The starting design is a helical minibinder of 69 residues, set against an SCP2 domain-containing protein from Chloroflexota. The structures and binding effects described here may be plausible, but all are computed and none is measured.

Target sequence: MAYLFPSAEWVAAFKDALNNNEAYRKSAAKWEGDFYFIVKGKGLEKPFVMYLDLWHGECREAHVVEDMSEKTPEFVIEGDIEVYKQIFEKKLDPIRALVSRKLKLKGNLGKIMRSVKATLDLVNSAASVPTTYPDS

Starting design: GEEELENLSPETISALASVAKEYIGNEEGFKRYIERLARESEQSEEEYEEMYRMFMYVYRRLWREAQQQ

Backbone model:
């Protein structure tokens, strides 16, 4: 079964994949911080926002956000759907995407840079989700 | 701190080096790049200082390695 990215079903599958990823549990064991991930671009009528609460190697909460004032996450990451696709397909390194601003970050970049292994394991969890993308 | 720079992971060093290598011989250009990245990502003064030290550590390491050939 494949899940449309981005969609509520995909976010739920990603949360499950992440919480079953032993590598992430270990590499993110000391991580404390929550995120909005914003997806925009062709095939989307409006930006899609997902919230993830990442805490000590687990994703405690993950859901679609309709009103961005709902949370005040420590980090906000925004990028085109094609950039996320390239990252999941291992065609673009996620750290290079951040520092080149193909993914635009608001929040403590140094904290993320100290946790590159956790970032890579997070991306691997997302990449493990069977995924389809909107046609444009 | 300084001890954090000594403990940067190989993955962090590799990611920063992949950007910094394009600025070898243009240190002031790299400094301007760091400043722009910090401003656009809304880093606080303390966050900028940490980021700057981290990026410059890798840059100067690459510069030294380039000169030893």
């Amino acid at each position: 079964m494949a899940y449309l990215f981005p969609s509520a079903e995909w976010v739920a599958a990603f949360k499950d994949a992440l919480n079953n990823n032993e590598a992430y549990r270990k590499s993110a064991a000391k991580w404390e911080g929550d995120f909005y991930f914003i997806v925009k671009g062709k095939g989307l009528e409006k930006p899609f926002v997902m919230y993830l609460d990442l805490w000590h190697g687990e994703c405690r909460e993950a859901h679609v956000v309709e009103d961005m004032s709902e949370k005040t996450p420590e980090f906000v990451i925004e990028g085109d759907i094609e950039v996320y696709k390239q990252i999941f397909e291992k065609k673009l390194d996620p750290i290079r995407a951040l520092v080149s601003r193909k993914l635009k970050l608001k929040g403590n970049l140094g904290k993320i840079m100290r946790s590159v292994k956790a970032t890579l394991d997070l991306v691997n969890s997302a990449a493990s989700v069977p995924t389809t993308y909107p046609d444009s | 701190g300084e001890e954090e720079l000594e403990n940067l992971s190989p993955e962090t060093i590799s990611a920063l080096a992949s950007v910094a290598k394009e600025y070898i011989g243009n240190e002031e250009g790299f400094k301007r790049y760091i400043e722009r990245l910090a401003r656009e990502s809304e880093q606080s003064e303390e966050e900028y200082e940490e980021m700057y030290r981290m990026f410059m550590y890798v840059y100067r390491r690459l510069w030294r390695e380039a000169q030893q050939q």

The binder's second helix lays T12, A15, L16 and V19 across a hydrophobic patch formed by target I95, V99 and M113. Its third helix meets target V99 and R101, the following loop runs along target K106 to L109, and its fourth helix reaches target N108, L109, M113 and R114. Each mutant of the binder is compared with the reference, meaning the best design so far.

## Position 43

Changing Q to E at position 43 makes predicted binding much weaker. In the binder's loop, Q43 hydrogen-bonds to the backbone of target G107 and L109. Glutamate cannot donate a hydrogen bond as the amide can, and its charge is costly to bury. Either may matter, but the mutant cannot be placed reliably on the target. The starting design remains the reference.

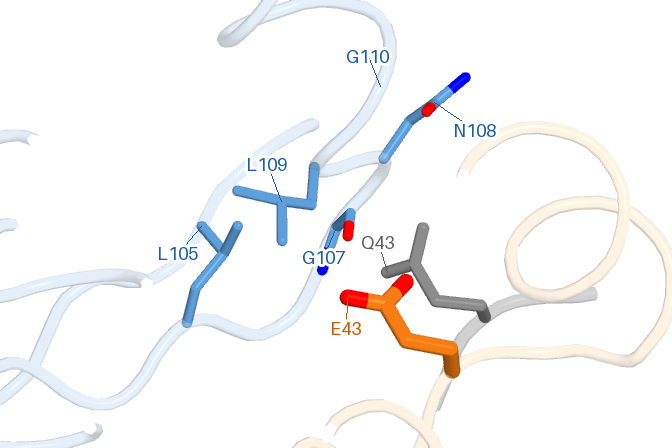
Q to E at position 43 beside target L105 and G107 to G110, with the old side chain gray, the new one orange and target residues blue. Only one of the repeated predictions is pictured each time, with dashes for its possible hydrogen bonds; the text follows the consensus of the predictions, so the two can differ.

## Position 42

E to Q at position 42 is predicted to be neutral and is not kept. This loop residue gives up its salt bridge to target K106 and now only grazes it, so the charge pair appears to contribute little.

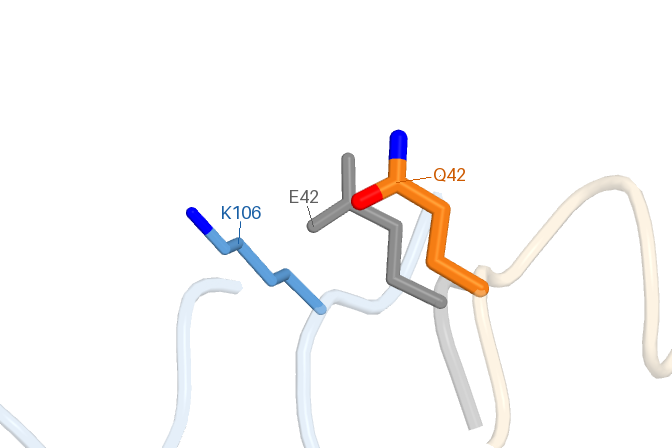
E to Q at position 42, with target K106.

## Positions 47 and 55

E to F at position 47, together with F to I at position 55, comes out far behind in the prediction. In the reference's fourth helix, E47 rests against target N108, while F55 brushes target V99 and L109. The mutant has no dependable modelled placement, and the two effects cannot be separated.

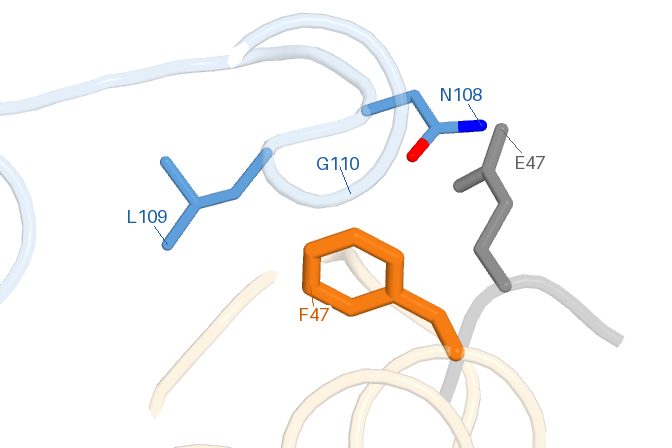
E to F at position 47, with target N108, L109 and G110.

## Positions 16 and 45

With L to I at position 16 and E to P at position 45, predicted binding is stronger. I16 lies against target M113 as leucine does, and neither residue at 45 makes lasting target contact. Elsewhere, binder S14 and A15 engage target R96, which loses its hydrogen bond to binder S18 and its salt bridge to E22. Binder S41 gains a backbone hydrogen bond to target G107.

Isoleucine may adjust the fit, or proline may stiffen the start of the fourth helix, but neither can be credited alone. Both are carried into the new reference.

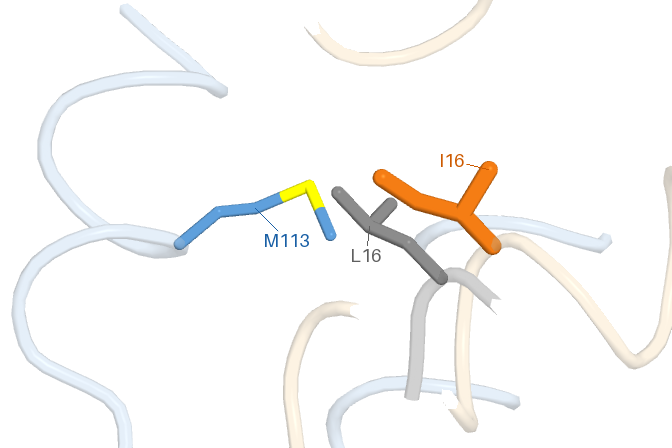
L to I at position 16, with target M113.

## Positions 15 and 47

Combining A to D at position 15 with E to Q at position 47 is expected to reduce affinity. Binder A15 sits against target I95 and R96. Aspartate still meets I95 but brings a negative charge near target D93. Meanwhile, binder Q47 lacks the hydrogen bond that E47 makes to target N108 in this reference. Either change could carry a cost.

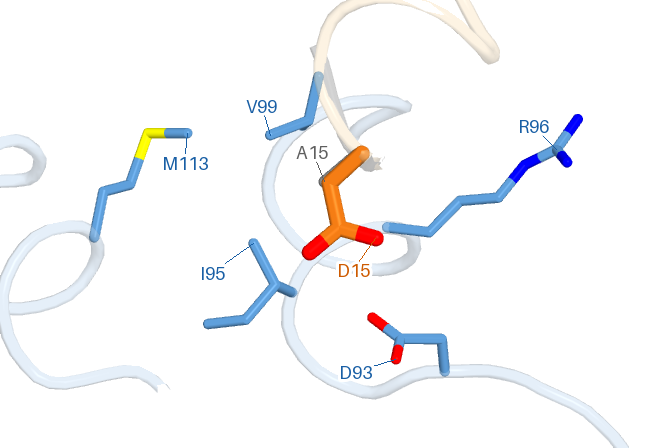
A to D at position 15, with target D93, I95, R96, V99 and M113.

## Position 50

E to Q at position 50 is predicted to be deleterious. From the fourth helix, glutamate forms a salt bridge with target R114, whereas glutamine hardly reaches it. The likely cost is losing a polar interaction with R114 without replacing it.

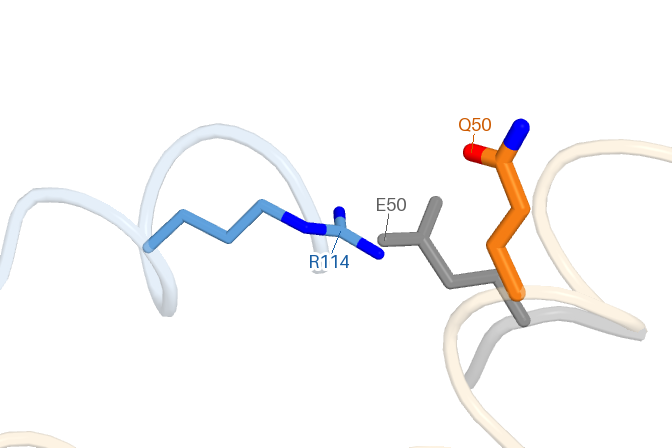
E to Q at position 50, with target R114.

## Position 33

Predicted binding is weaker after Y to E at position 33. Tyrosine extends from the third helix to donate a hydrogen bond to the backbone of target V99. Glutamate is shorter, lacks that donor and only skims V99, which plausibly explains the loss.

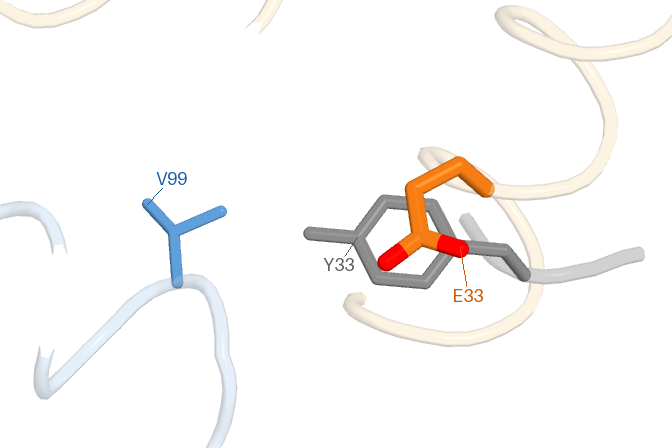
Y to E at position 33, with target V99.

## Position 19

V to W at position 19 comes out level in the prediction, so valine stays. Valine contacts target V99, while tryptophan also spreads over target R96 and S100. However, binder S14, A15 and S18 lose contacts with R96 as E22 regains its salt bridge. The larger ring seems to trade one set of interactions for another.

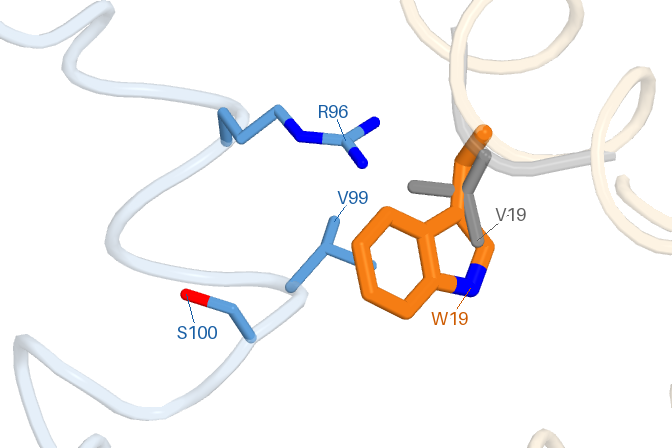
V to W at position 19, with the old binder laid onto the new pose beside target R96, V99 and S100.

## Position 47

On its own, E to Q at position 47 comes out behind in the prediction. Glutamine stays against target N108 but loses the hydrogen bond, suggesting that a carboxylate is the better partner for this asparagine. Because this mutation is unfavorable alone, its earlier pairing does not establish any harm from aspartate at 15.

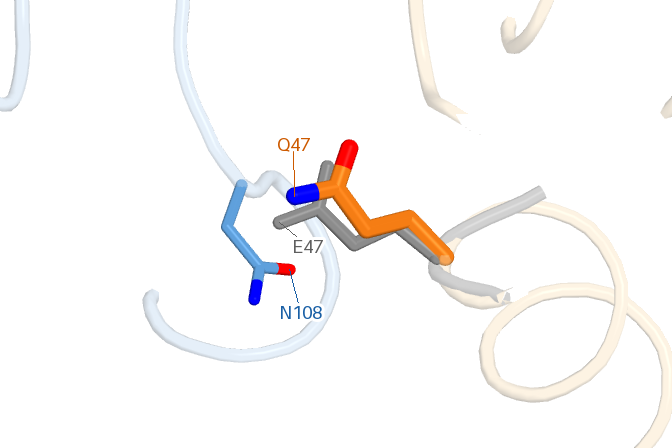
E to Q at position 47, with target N108.

## Position 51

M to Y at position 51 is expected to reduce affinity sharply. In the reference, this fourth-helix methionine makes only glancing contact with target L109, and tyrosine has no persistent target contact. Binder S14 also loses its hydrogen bond to target R96, but that happens in the neutral tryptophan mutant too. These contacts do not explain so large an effect.

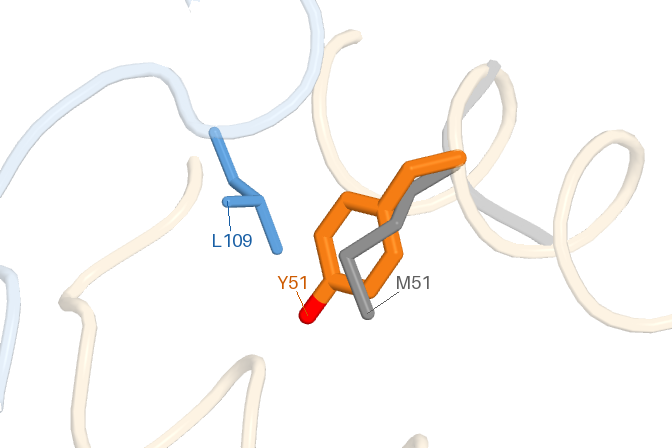
M to Y at position 51, with target L109.

## Position 9

S to A at position 9 leaves predicted binding about the same and is not retained. Both side chains merely brush target V116 from a loop, so the hydroxyl seems dispensable.

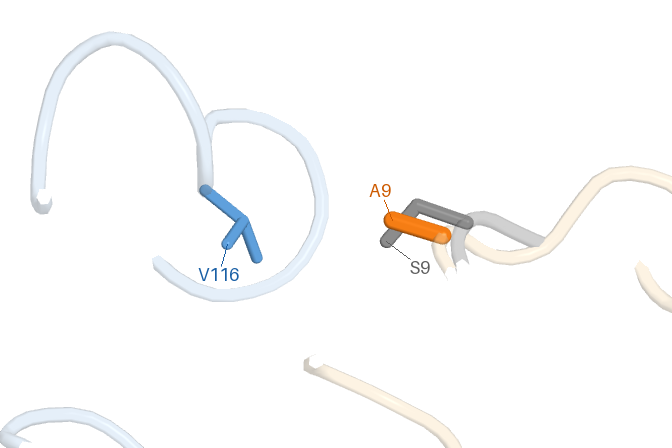
S to A at position 9, with target V116.

## Position 50 again

E to S at position 50 is predicted to be neutral, and the reference keeps glutamate. Serine replaces the salt bridge to target R114 with a hydrogen bond. Read alongside the glutamine mutant, this suggests that engaging R114 matters more than carrying a negative charge.

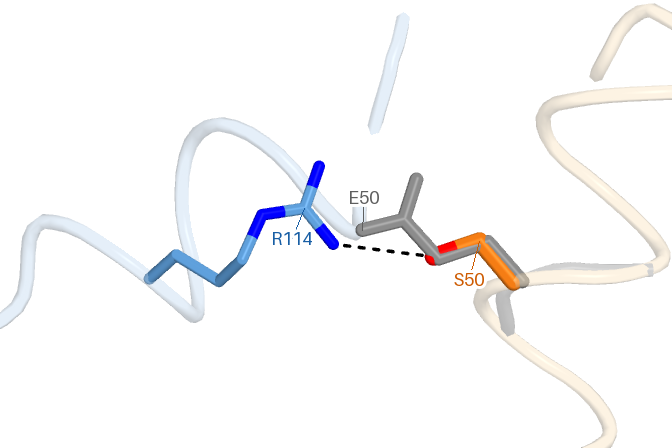
E to S at position 50, with target R114.

## Position 12

T to V at position 12 comes out ahead in the prediction and joins the reference. Valine gives up threonine's hydrogen bond to the backbone of target M113 but still nestles against that residue. The two side chains are similar in shape, so a methyl group probably suits this hydrophobic patch better than a hydroxyl, which must shed water to bind. Contacts also shift elsewhere: binder V19 reaches target S100, and binder Y33 and R36 approach target R101.

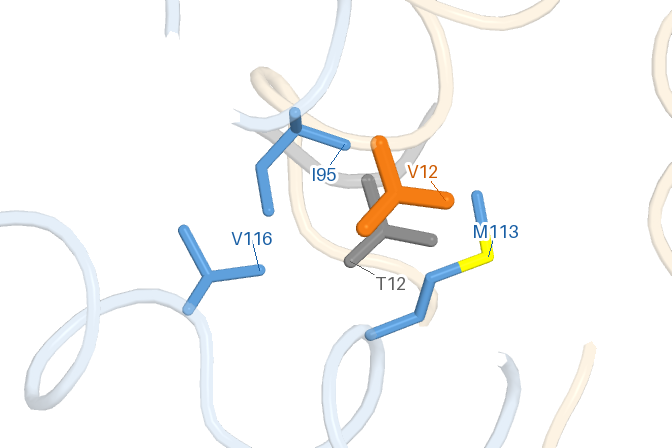
T to V at position 12, with target I95, M113 and V116.

## Position 43 again

In the updated reference, Q to E at position 43 gives weaker predicted binding. Glutamate keeps the contact with target N108 and the hydrogen bond to the backbone of target L109, but loses the bond to G107. This fits the idea that the site favors an amide, which can donate and accept at once.

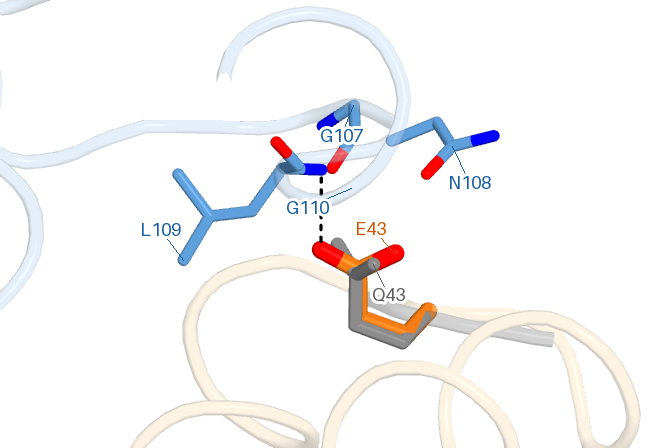
Q to E at position 43, with target G107, N108, L109 and G110.

## Positions 43 and 52

Pairing Q to E at position 43 with Y to S at position 52 is predicted to be strongly deleterious. Binder E43 again lacks the bond to target G107, and now also loses contact with target N108. The drop exceeds that for E43 alone, which implicates position 52, although neither residue there holds a target contact. Perhaps tyrosine supports the binder's own fold.

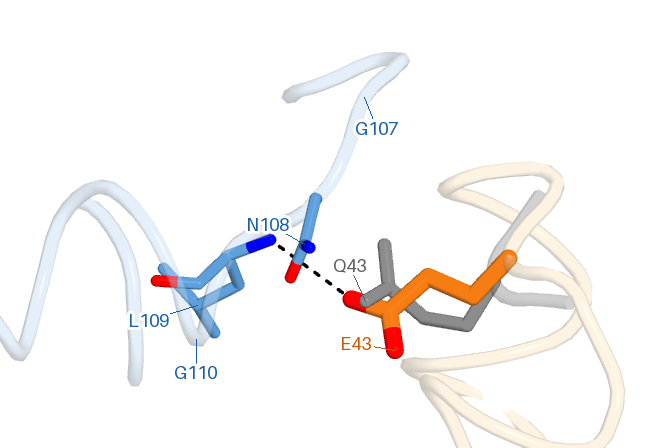
Q to E at position 43 in the double mutant, with target G107 to G110.

## Position 36

R to D at position 36 is expected to leave affinity essentially unchanged and is not adopted. On the third helix, R36 lies against target R101 despite their like charges. Aspartate removes the repulsion but also most of the contact, and the two effects may cancel.

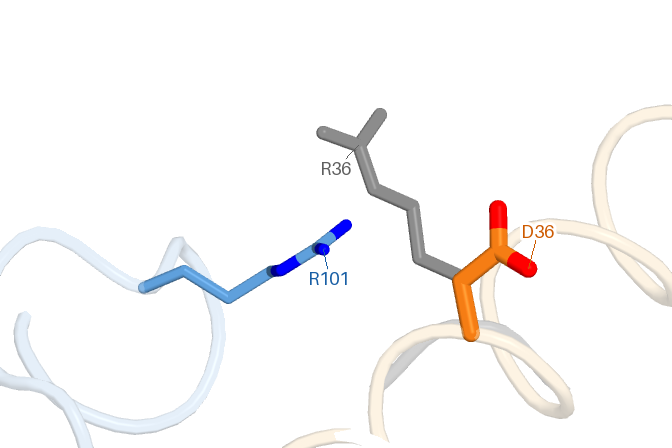
R to D at position 36, with target R101.

## Positions 43 and 47

Predicted binding is far weaker with Q to R at position 43 and E to Q at position 47. In the reference, these residues hydrogen-bond to the target stretch from G107 to L109. Arginine may be too long for that site, adding to the cost already predicted for Q47, but the mutant's placement is too uncertain to check this.

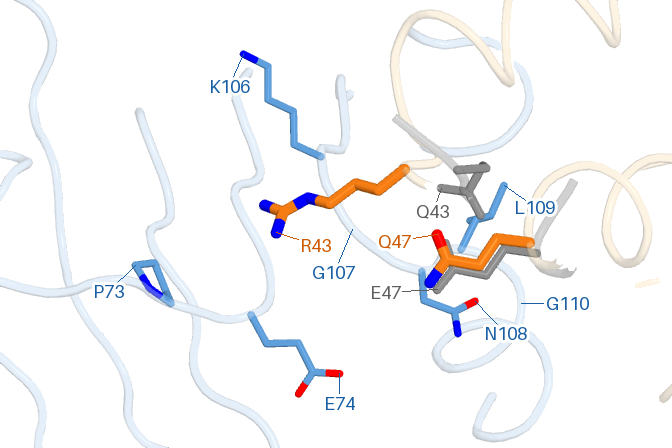
Q to R at position 43 and E to Q at position 47, with target P73, E74 and K106 to G110.

## What the predictions favor

The best design carries T to V at position 12, L to I at position 16 and E to P at position 45. It comes out far ahead of the start in the prediction, and its interface is modelled with confidence.

Final design: GEEELENLSPEVISAIASVAKEYIGNEEGFKRYIERLARESEQSPEEYEEMYRMFMYVYRRLWREAQQQ

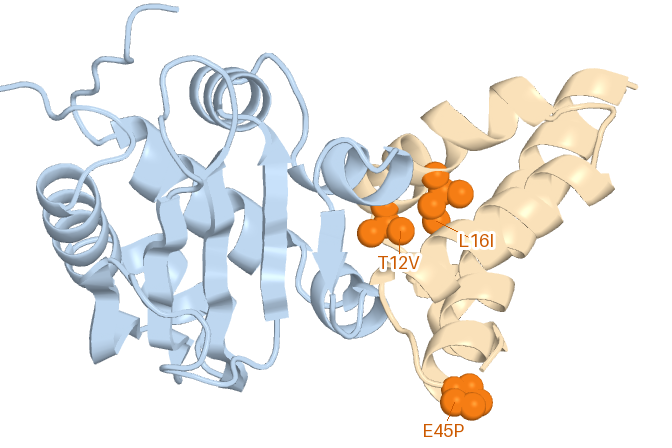
The final complex, with the target pale blue, the binder pale orange and the side chains that differ from the start as orange spheres.

Over target I95, V99 and M113, the predictions favor a nonpolar binder face: V12, A15, I16 and V19. Only valine at 12 shows a benefit in isolation, since I16 arrives together with P45. Extra bulk at 19 is tolerated without gain.

Around that patch, they favor well-matched polar groups on the binder. These are an amide at 43 for the backbone of target G107 and L109, a carboxylate at 47 for target N108, tyrosine at 33 for the backbone of target V99, and glutamate or serine at 50 for target R114. Charge appears less important at binder positions 36 and 42.

The predictions argue against a charged residue at 43, glutamate at 33, and glutamine at 47 or 50. They also favor keeping binder M51 and Y52, even though these make little or no contact with the target.